Nanobody design against a Sphingomonas helix-turn-helix protein

This site on a Cro/C1-type HTH DNA-binding domain-containing protein from Sphingomonas mixes hydrophobic side chains with arginines across helices and loops. A binder has to cover the nonpolar surface while leaving the positive charges either solvated or paired.

Target sequence: MTAPLRPLPRLKQLAREINVTVPTLARVIGRSETYFRKRWNADTYLLDLPGEEIETLARFFGVPASELGG

Starting nanobody: QVQLQESGGGLVQAGGSLRLSCAASGSISSDYIFGWYRQAPGKEREFVAAIFSDGRAFYADSVKGRFTISRDNAKNTVYLQMNSLKPEDTAVYYCAVTLRRYYSGLYWGQGTQVTVSS

Structure prediction before any mutation:
């Protein structure tokens, strides 16, 4: 039995490791800071983004999209 | 295996400019991203800039407007033009490349020292 997937905590860990900011990540996925910050601040382990945005973040961090719920 | 070699670092006075280069050799897929990161003594590594294979570039807020990332796909080389340098930009600068989605992580170069004196 593997541990449950926690895409939002994982994304936050990746961002902390290279000190990349929410405004920068919003630009990476082509969305407003308000849109992305709503997801960033959600009280959930899930990352509520469309698949293509998850893929773009995964490529930016160099990890498989599955780590981010893709 | 991929090898990364940074060059172009050095000592410069505040307000000056430097151009960093990073050449990648070895097996590189066509779908990869170059990035520049930096680490000052006693501080965590931080994102500086990245450029996707399609040419889209992204910058940390602290360097936006002063630094420009570019790539030469024929040479598998990424550049960082650093203008209006500040003492706060002093750090070892690393280039990195993402190679595969399923394999951990970024491949990193050895770094090049940039020192900005006031």
């Amino acid at each position: 039995m593997t541990a449950p997937l926690r895409p939002l905590p994982r994304l936050k860990q990746l961002a902390r490791e290279i000190n990349v900011t929410v405004p920068t990540l919003a630009r990476v996925i082509g969305r407003s800071e308000t849109y992305f910050r709503k997801r960033w601040n959600a009280d959930t382990y899930l990352l509520d983004l469309p698949g293509e945005e998850i893929e773009t973040l995964a490529r930016f961090f160099g990890v498989p999209a599955s780590e981010l719920g893709g | 295996q991929v090898q990364l070699q940074e060059s172009g670092g050095g000592l410069v006075q505040a307000g000056g400019s430097l151009r960093l280069s990073c050449a990648a050799s070895g097996s590189i897929s066509s779908d990869y991203i170059f990035g520049w990161y930096r680490q000052a003594p006693g501080k965590e590594r931080e994102f500086v800039a990245a450029i996707f294979s399609d040419g889209r570039a992204f910058y940390a807020d602290s360097v936006k407007g002063r630094f420009t990332i570019s790539r030469d796909n024929a040479k598998n080389t990424v550049y960082l033009q650093m203008n209006s340098l500040k003492p706060e930009d002093t750090a070892v600068y690393y280039c990195a490349v993402t190679l595969r989605r399923y394999y951990s992580g970024l491949y990193w170069g050895q770094g090049t020292q940039v020192t900005v004196s006031s």

Numbering is sequential along each chain and follows no antibody scheme. All structures and binding outcomes here are computed predictions, not measurements.

Initially, the binder's framework Tyr37 and Phe47 meet the patch around target Ile18. In CDR2, Phe52 rests on target Thr56 and Phe60, and Phe58 on target Arg27 and Val28. CDR1 reaches target Arg59, and CDR3 meets target Gly62. This nanobody is the first working design.

The first design makes two CDR3 changes, R100Y/L106M. Binder Arg100 has no stable contact with the target, and Leu106 only grazes target Phe61. Predicted binding is much stronger, and both changes are kept. Tyr100 lies against target Arg59, while Met106 remains marginal. Binder Ser104 gains contact with target Val63, although Phe47 loses its packing with target Ile18 and Thr98 with target Gly62. Replacing a positive charge with a ring beside Arg59 is the likelier cause, but the changes are not separated.

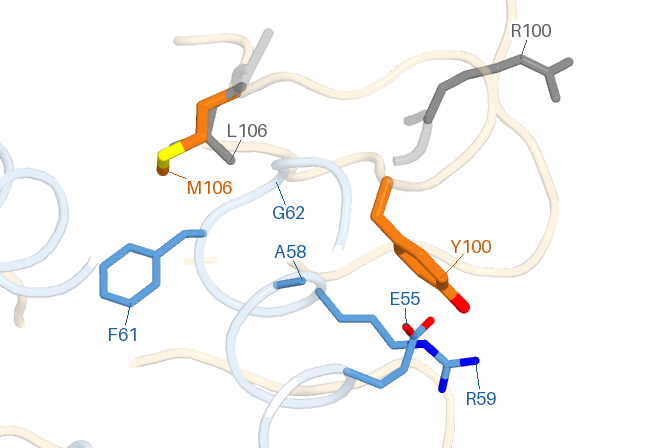
R100Y/L106M near target Arg59 and Phe61, with old side chains gray, new ones orange and target residues blue. Here and below, any dashes link polar atoms that lie close in one sampled model; the text goes by what most predictions agree on, which may be fewer bonds.

Y100W/S104V alters the CDR3 residues that now touch target Arg59 and Val63, respectively. The design comes out level in the prediction and is not kept. Trp100 still covers Arg59, and Val104 reaches target Pro64 as well as Val63, so the added nonpolar surface seems to buy little.

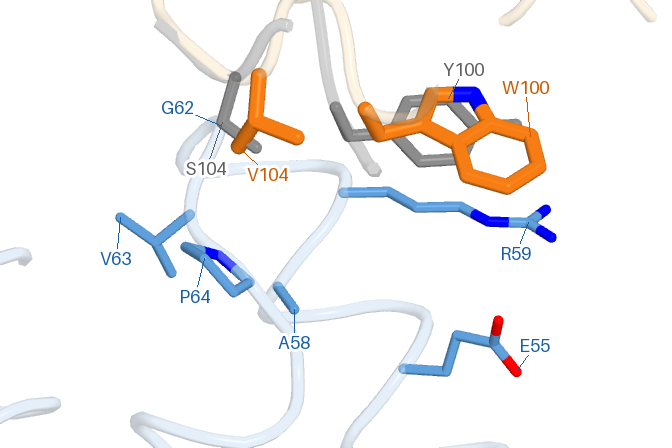
Y100W/S104V beside target Arg59, Val63 and Pro64.

In F58Y/R101D, the old CDR2 phenylalanine sits against target Arg27 and Val28, while CDR3 Arg101 forms a salt bridge with target Glu55 and lies near the like charge of target Arg59. The pair is predicted to bind far worse and is dropped. No reliable pose emerges. A hydroxyl at a packed position or an acid facing Glu55 could each be responsible.

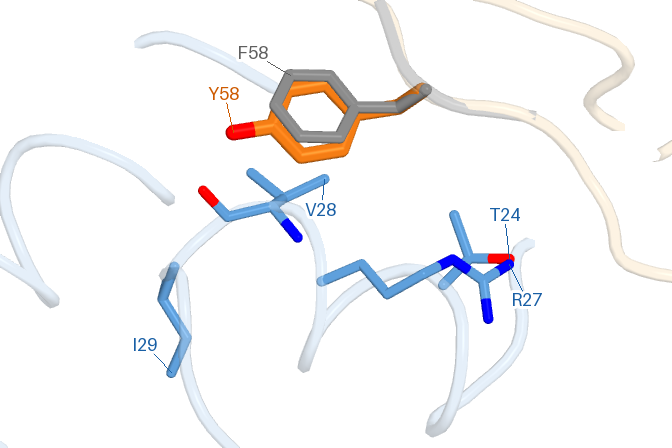
F58Y overlaid on the earlier pose, near target Arg27 and Val28.

I33T replaces a CDR1 isoleucine that presses against target Arg59. The change is expected to help, and it joins the working design. Thr33 only brushes the arginine, while binder Ala50 and Phe52 gain packing with target Phe60. A smaller, more polar residue may suit its charged neighbor and let CDR2 settle closer.

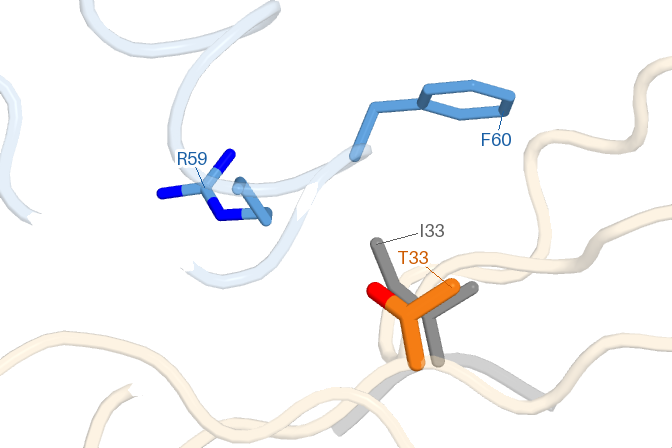
I33T next to target Arg59 and Phe60.

T33D/T98I changes that lightly engaged threonine along with CDR3 Thr98, which skims target residues Arg59 through Gly62. This design comes out ahead in the prediction, and both changes carry forward. Asp33 lies against Arg59 and forms a salt bridge with it, and binder Ser53 and Tyr100 add hydrogen bonds to the same arginine. Ile98 stays peripheral, and binder Phe47 regains its packing with target Ile18. Binder Asp31 gives up its bridge to Arg59, and framework Glu44 and Arg45 lose hydrogen bonds to target Asn19. The polar network around Arg59 probably outweighs these losses, though Ile98 may contribute.

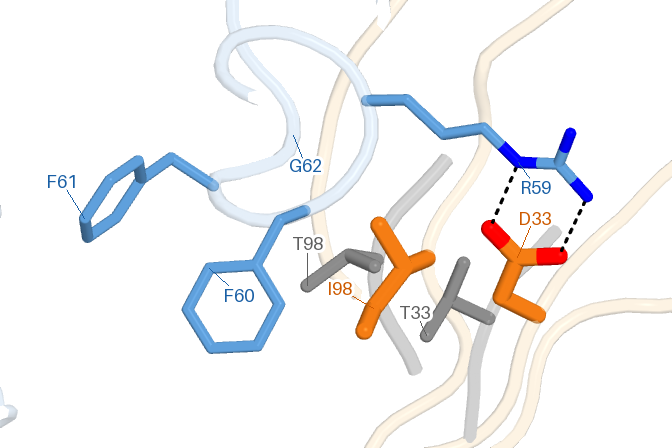
T33D/T98I with target Arg59, Phe60, Phe61 and Gly62.

S104W puts a large ring in place of the CDR3 serine, which now rests on target Val63 and Pro64. Predicted binding is about the same, so serine stays. Trp104 also reaches target Gly62, and binder Met106 closes on target Phe61. In the framework, Arg45 recovers its hydrogen bond, and Trp108 replaces Phe47 in packing against target Ile18. These additional contacts bring no evident benefit.

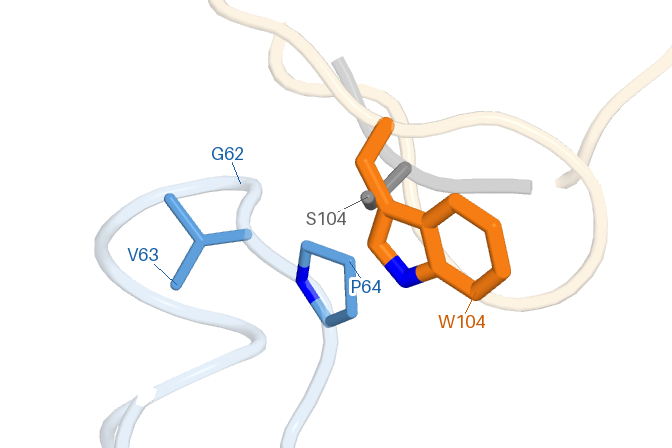
S104W alongside target Gly62, Val63 and Pro64.

S104V, now alone, gives the same serine's place beside target Val63 and Pro64 to a small branched residue. It is predicted to be harmless but no help, and is not adopted. Valine keeps the same partners, suggesting that this position is indifferent to polarity.

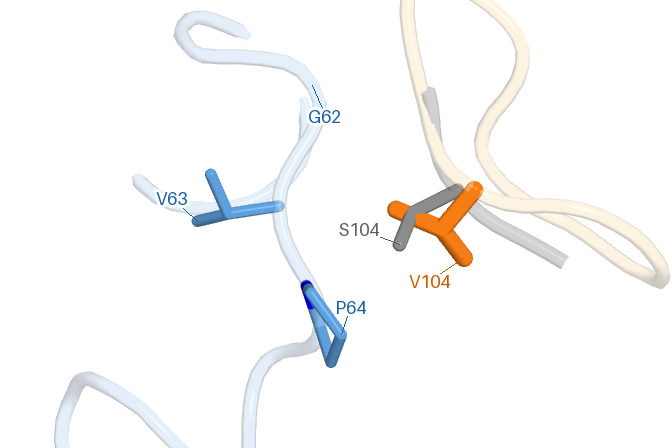
S104V facing target Gly62, Val63 and Pro64.

D33E/G105E lengthens the acid paired with target Arg59 and replaces CDR3 Gly105, whose backbone hydrogen-bonds to that of target Gly62. The design falls far behind in the prediction and is discarded. Glu33 retains the salt bridge, but binder Ser53 and Tyr100 lose their hydrogen bonds to Arg59. Glu105 makes no lasting contact, although binder Ile98 now meets Gly62. Either the disturbed arginine network or the missing backbone bond could account for the loss.

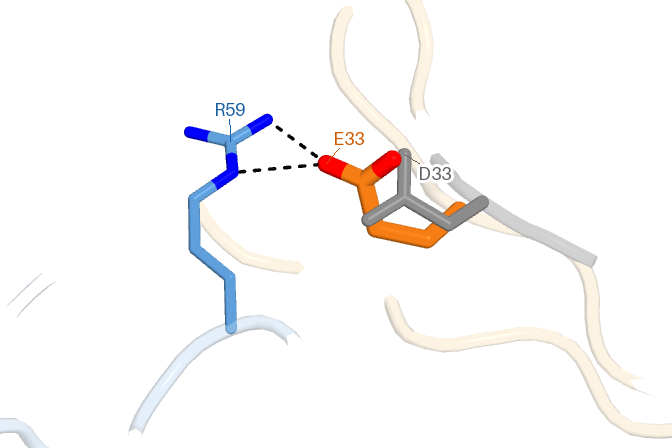
D33E beside target Arg59.

S104G/G105H removes the serine side chain from target Val63 and Pro64 and replaces the glycine bonded to target Gly62. Predicted binding hardly moves, and the working design stands. Gly104 makes only glancing contact, while His105 preserves the backbone hydrogen bond. Position 105 apparently need not be glycine, at least with a flexible neighbor.

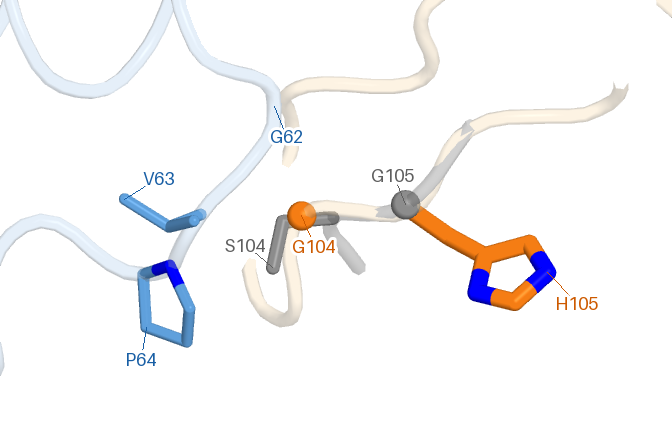
S104G/G105H near target Gly62, Val63 and Pro64.

F52V shrinks the CDR2 residue whose ring now lies across target Thr56 and Arg59. It is expected to hurt badly and is not kept. The complex cannot be modelled with confidence, but valine is plausibly too short to fill the space the ring leaves.

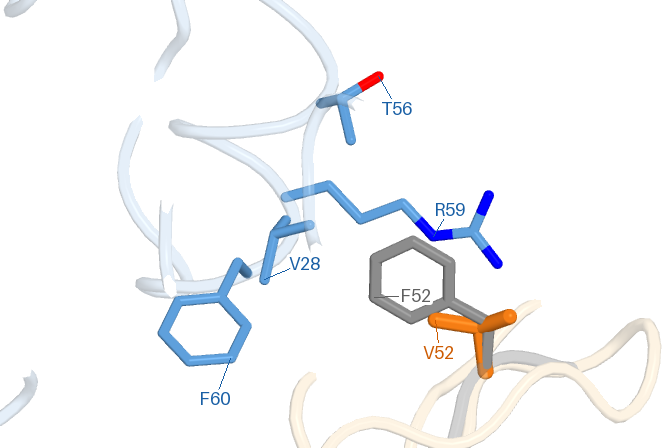
F52V superimposed on the earlier pose, with target Thr56, Arg59 and Phe60.

F52D exchanges the same ring on target Thr56 and Arg59 for an acid. Predicted binding is far weaker, so phenylalanine remains. There is no dependable pose to inspect. Any attraction to the arginine seems unable to repay the lost packing and the cost of desolvating a carboxylate.

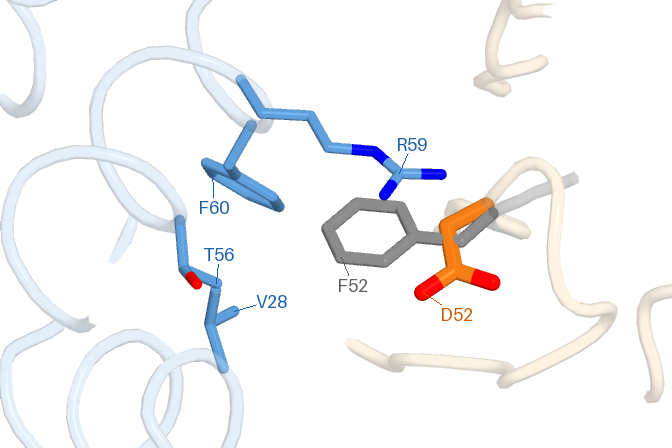
F52D placed on the earlier pose, near target Thr56, Arg59 and Phe60.

F52I/Y100E replaces two binder rings that touch target Arg59: Phe52, which also meets target Thr56, and Tyr100, which also hydrogen-bonds to the arginine. The design is predicted to bind much worse and is set aside. Its pose is uncertain. Losing both aromatic faces is a likely cause, though the share of each is unknown.

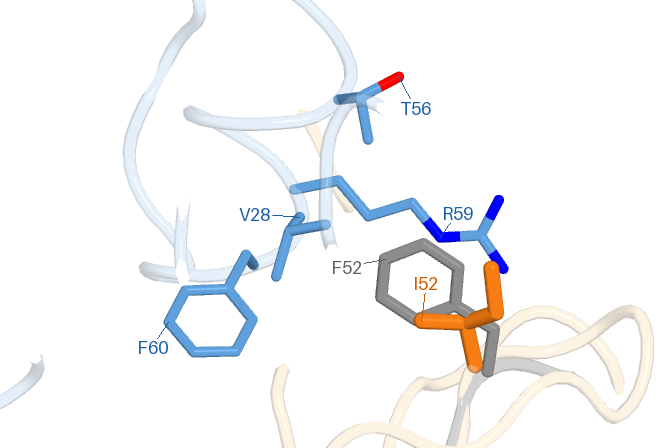
F52I laid over the earlier pose, beside target Thr56, Arg59 and Phe60.

Y100W alone enlarges the CDR3 ring that both covers and hydrogen-bonds to target Arg59. The change is predicted to be neutral, and tyrosine is retained. Trp100 keeps the packing without the hydrogen bond, while binder Ser104 gains one to the backbone of target Val63. The ring may therefore matter more than the tyrosine hydroxyl.

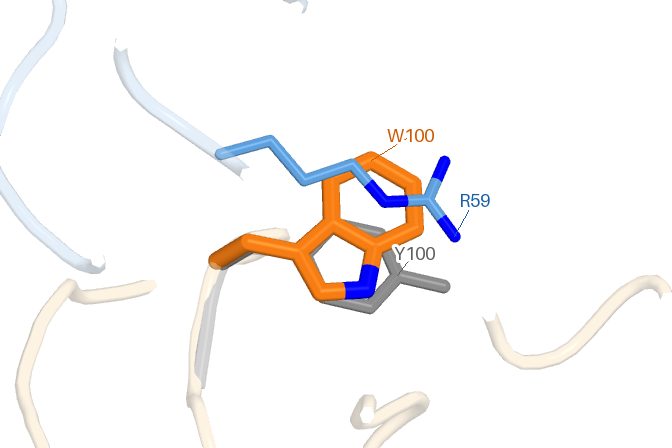
Y100W against target Arg59.

Y100D puts a short acid where that tyrosine meets target Arg59. It comes out behind in the prediction and is dropped. Asp100 finds no stable partner, and binder Ser104 loses its packing with target Val63 and Pro64. Aspartate probably lacks the reach and flat surface that let either ring steady CDR3 against the arginine.

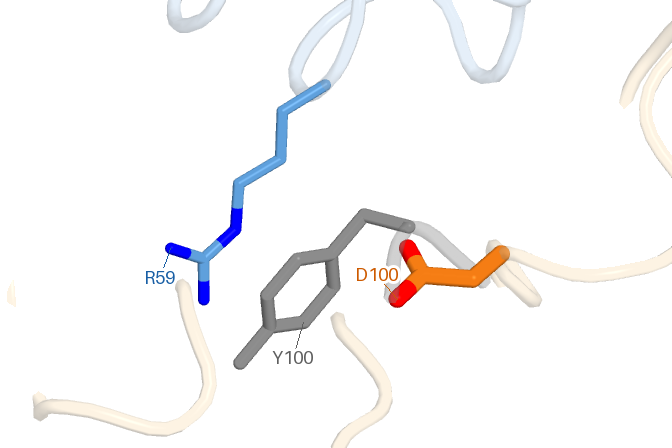
Y100D near target Arg59.

Y103P/S104P introduces two prolines into CDR3, where Tyr103 has no consistent target contact and Ser104 touches target Val63 and Pro64. Predicted binding is essentially unchanged, and neither is kept. Pro103 stays unengaged, Pro104 holds the serine's contacts, and framework Arg45 regains its backbone hydrogen bond to target Asn19. This stretch appears to tolerate a stiffer backbone.

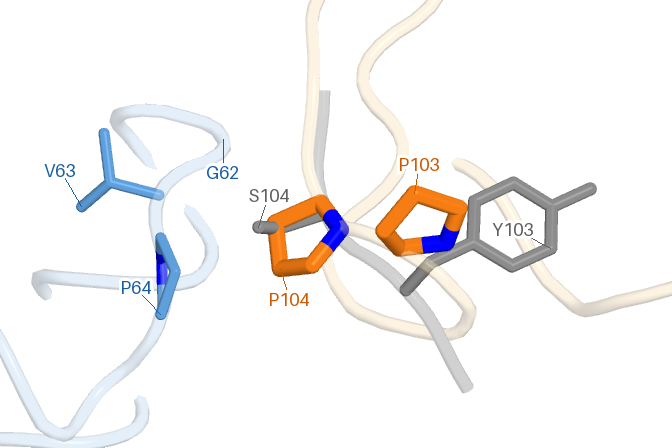
Y103P/S104P with target Gly62, Val63 and Pro64.

F52L swaps the CDR2 ring on target Thr56 and Arg59 for a bulky aliphatic side chain. It is predicted to be very harmful and is rejected. Leu52 still meets Arg59 but no longer Thr56, and binder Tyr100 loses its hydrogen bond to the arginine, although binder Arg45 recovers its bond to target Asn19. Together with the other replacements here, this suggests that the ring's size and flatness matter beyond hydrophobicity alone.

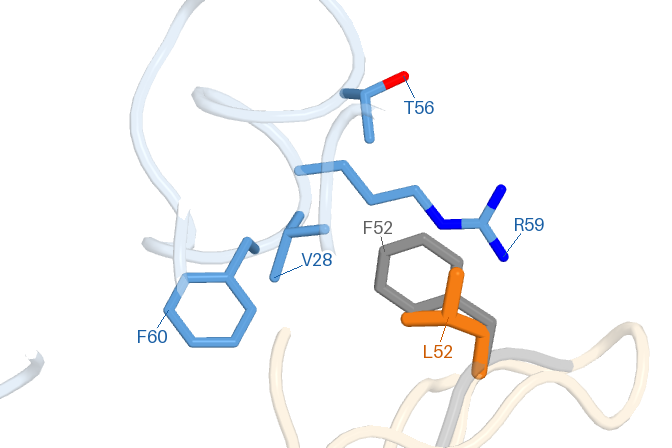
F52L among target Thr56, Arg59 and Phe60.

The best design overall is the fifth, which carries I33D/T98I/R100Y/L106M relative to the start. It is predicted to bind far better than the starting nanobody, with a confidently modelled interface.

Final sequence: QVQLQESGGGLVQAGGSLRLSCAASGSISSDYDFGWYRQAPGKEREFVAAIFSDGRAFYADSVKGRFTISRDNAKNTVYLQMNSLKPEDTAVYYCAVILYRYYSGMYWGQGTQVTVSS

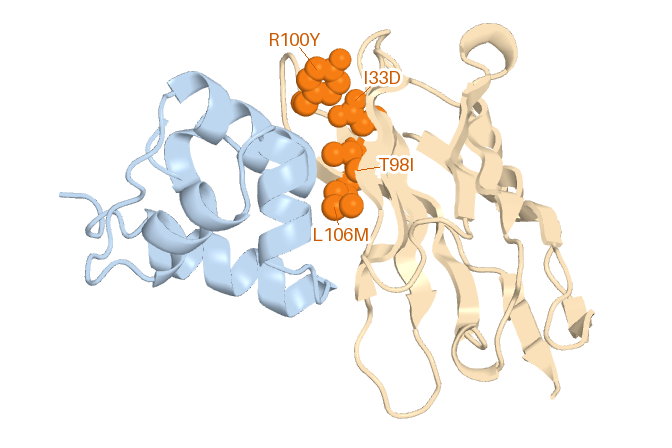
The final complex, with the target pale blue, the binder pale orange and side chains that differ from the start as orange spheres.

The predictions favor a binder that surrounds target Arg59 with both polar and aromatic partners: aspartate at 33 for a salt bridge, Ser53 for a hydrogen bond, phenylalanine at 52, and tyrosine or tryptophan at 100. Ile98 and Met106 arrive with other changes and have no demonstrated value of their own. Elsewhere, binder Tyr37 and Phe47 cover the patch around target Ile18, and Ala50 meets target Phe60. Binder Phe58, Tyr59 and Asp61 engage target Arg27, and Gly105 pairs with the backbone of target Gly62. These supporting contacts, like that of Ser53, are modelled but not individually tested.

The predictions disfavor removing the ring at binder position 52 or trading the one at 100 for an acid, however close the arginine lies. F58Y/R101D and D33E/G105E are also best avoided, with the blame in each pair unresolved. Binder position 104 accepts small, bulky and rigid residues alike, and adding surface there brings no predicted gain.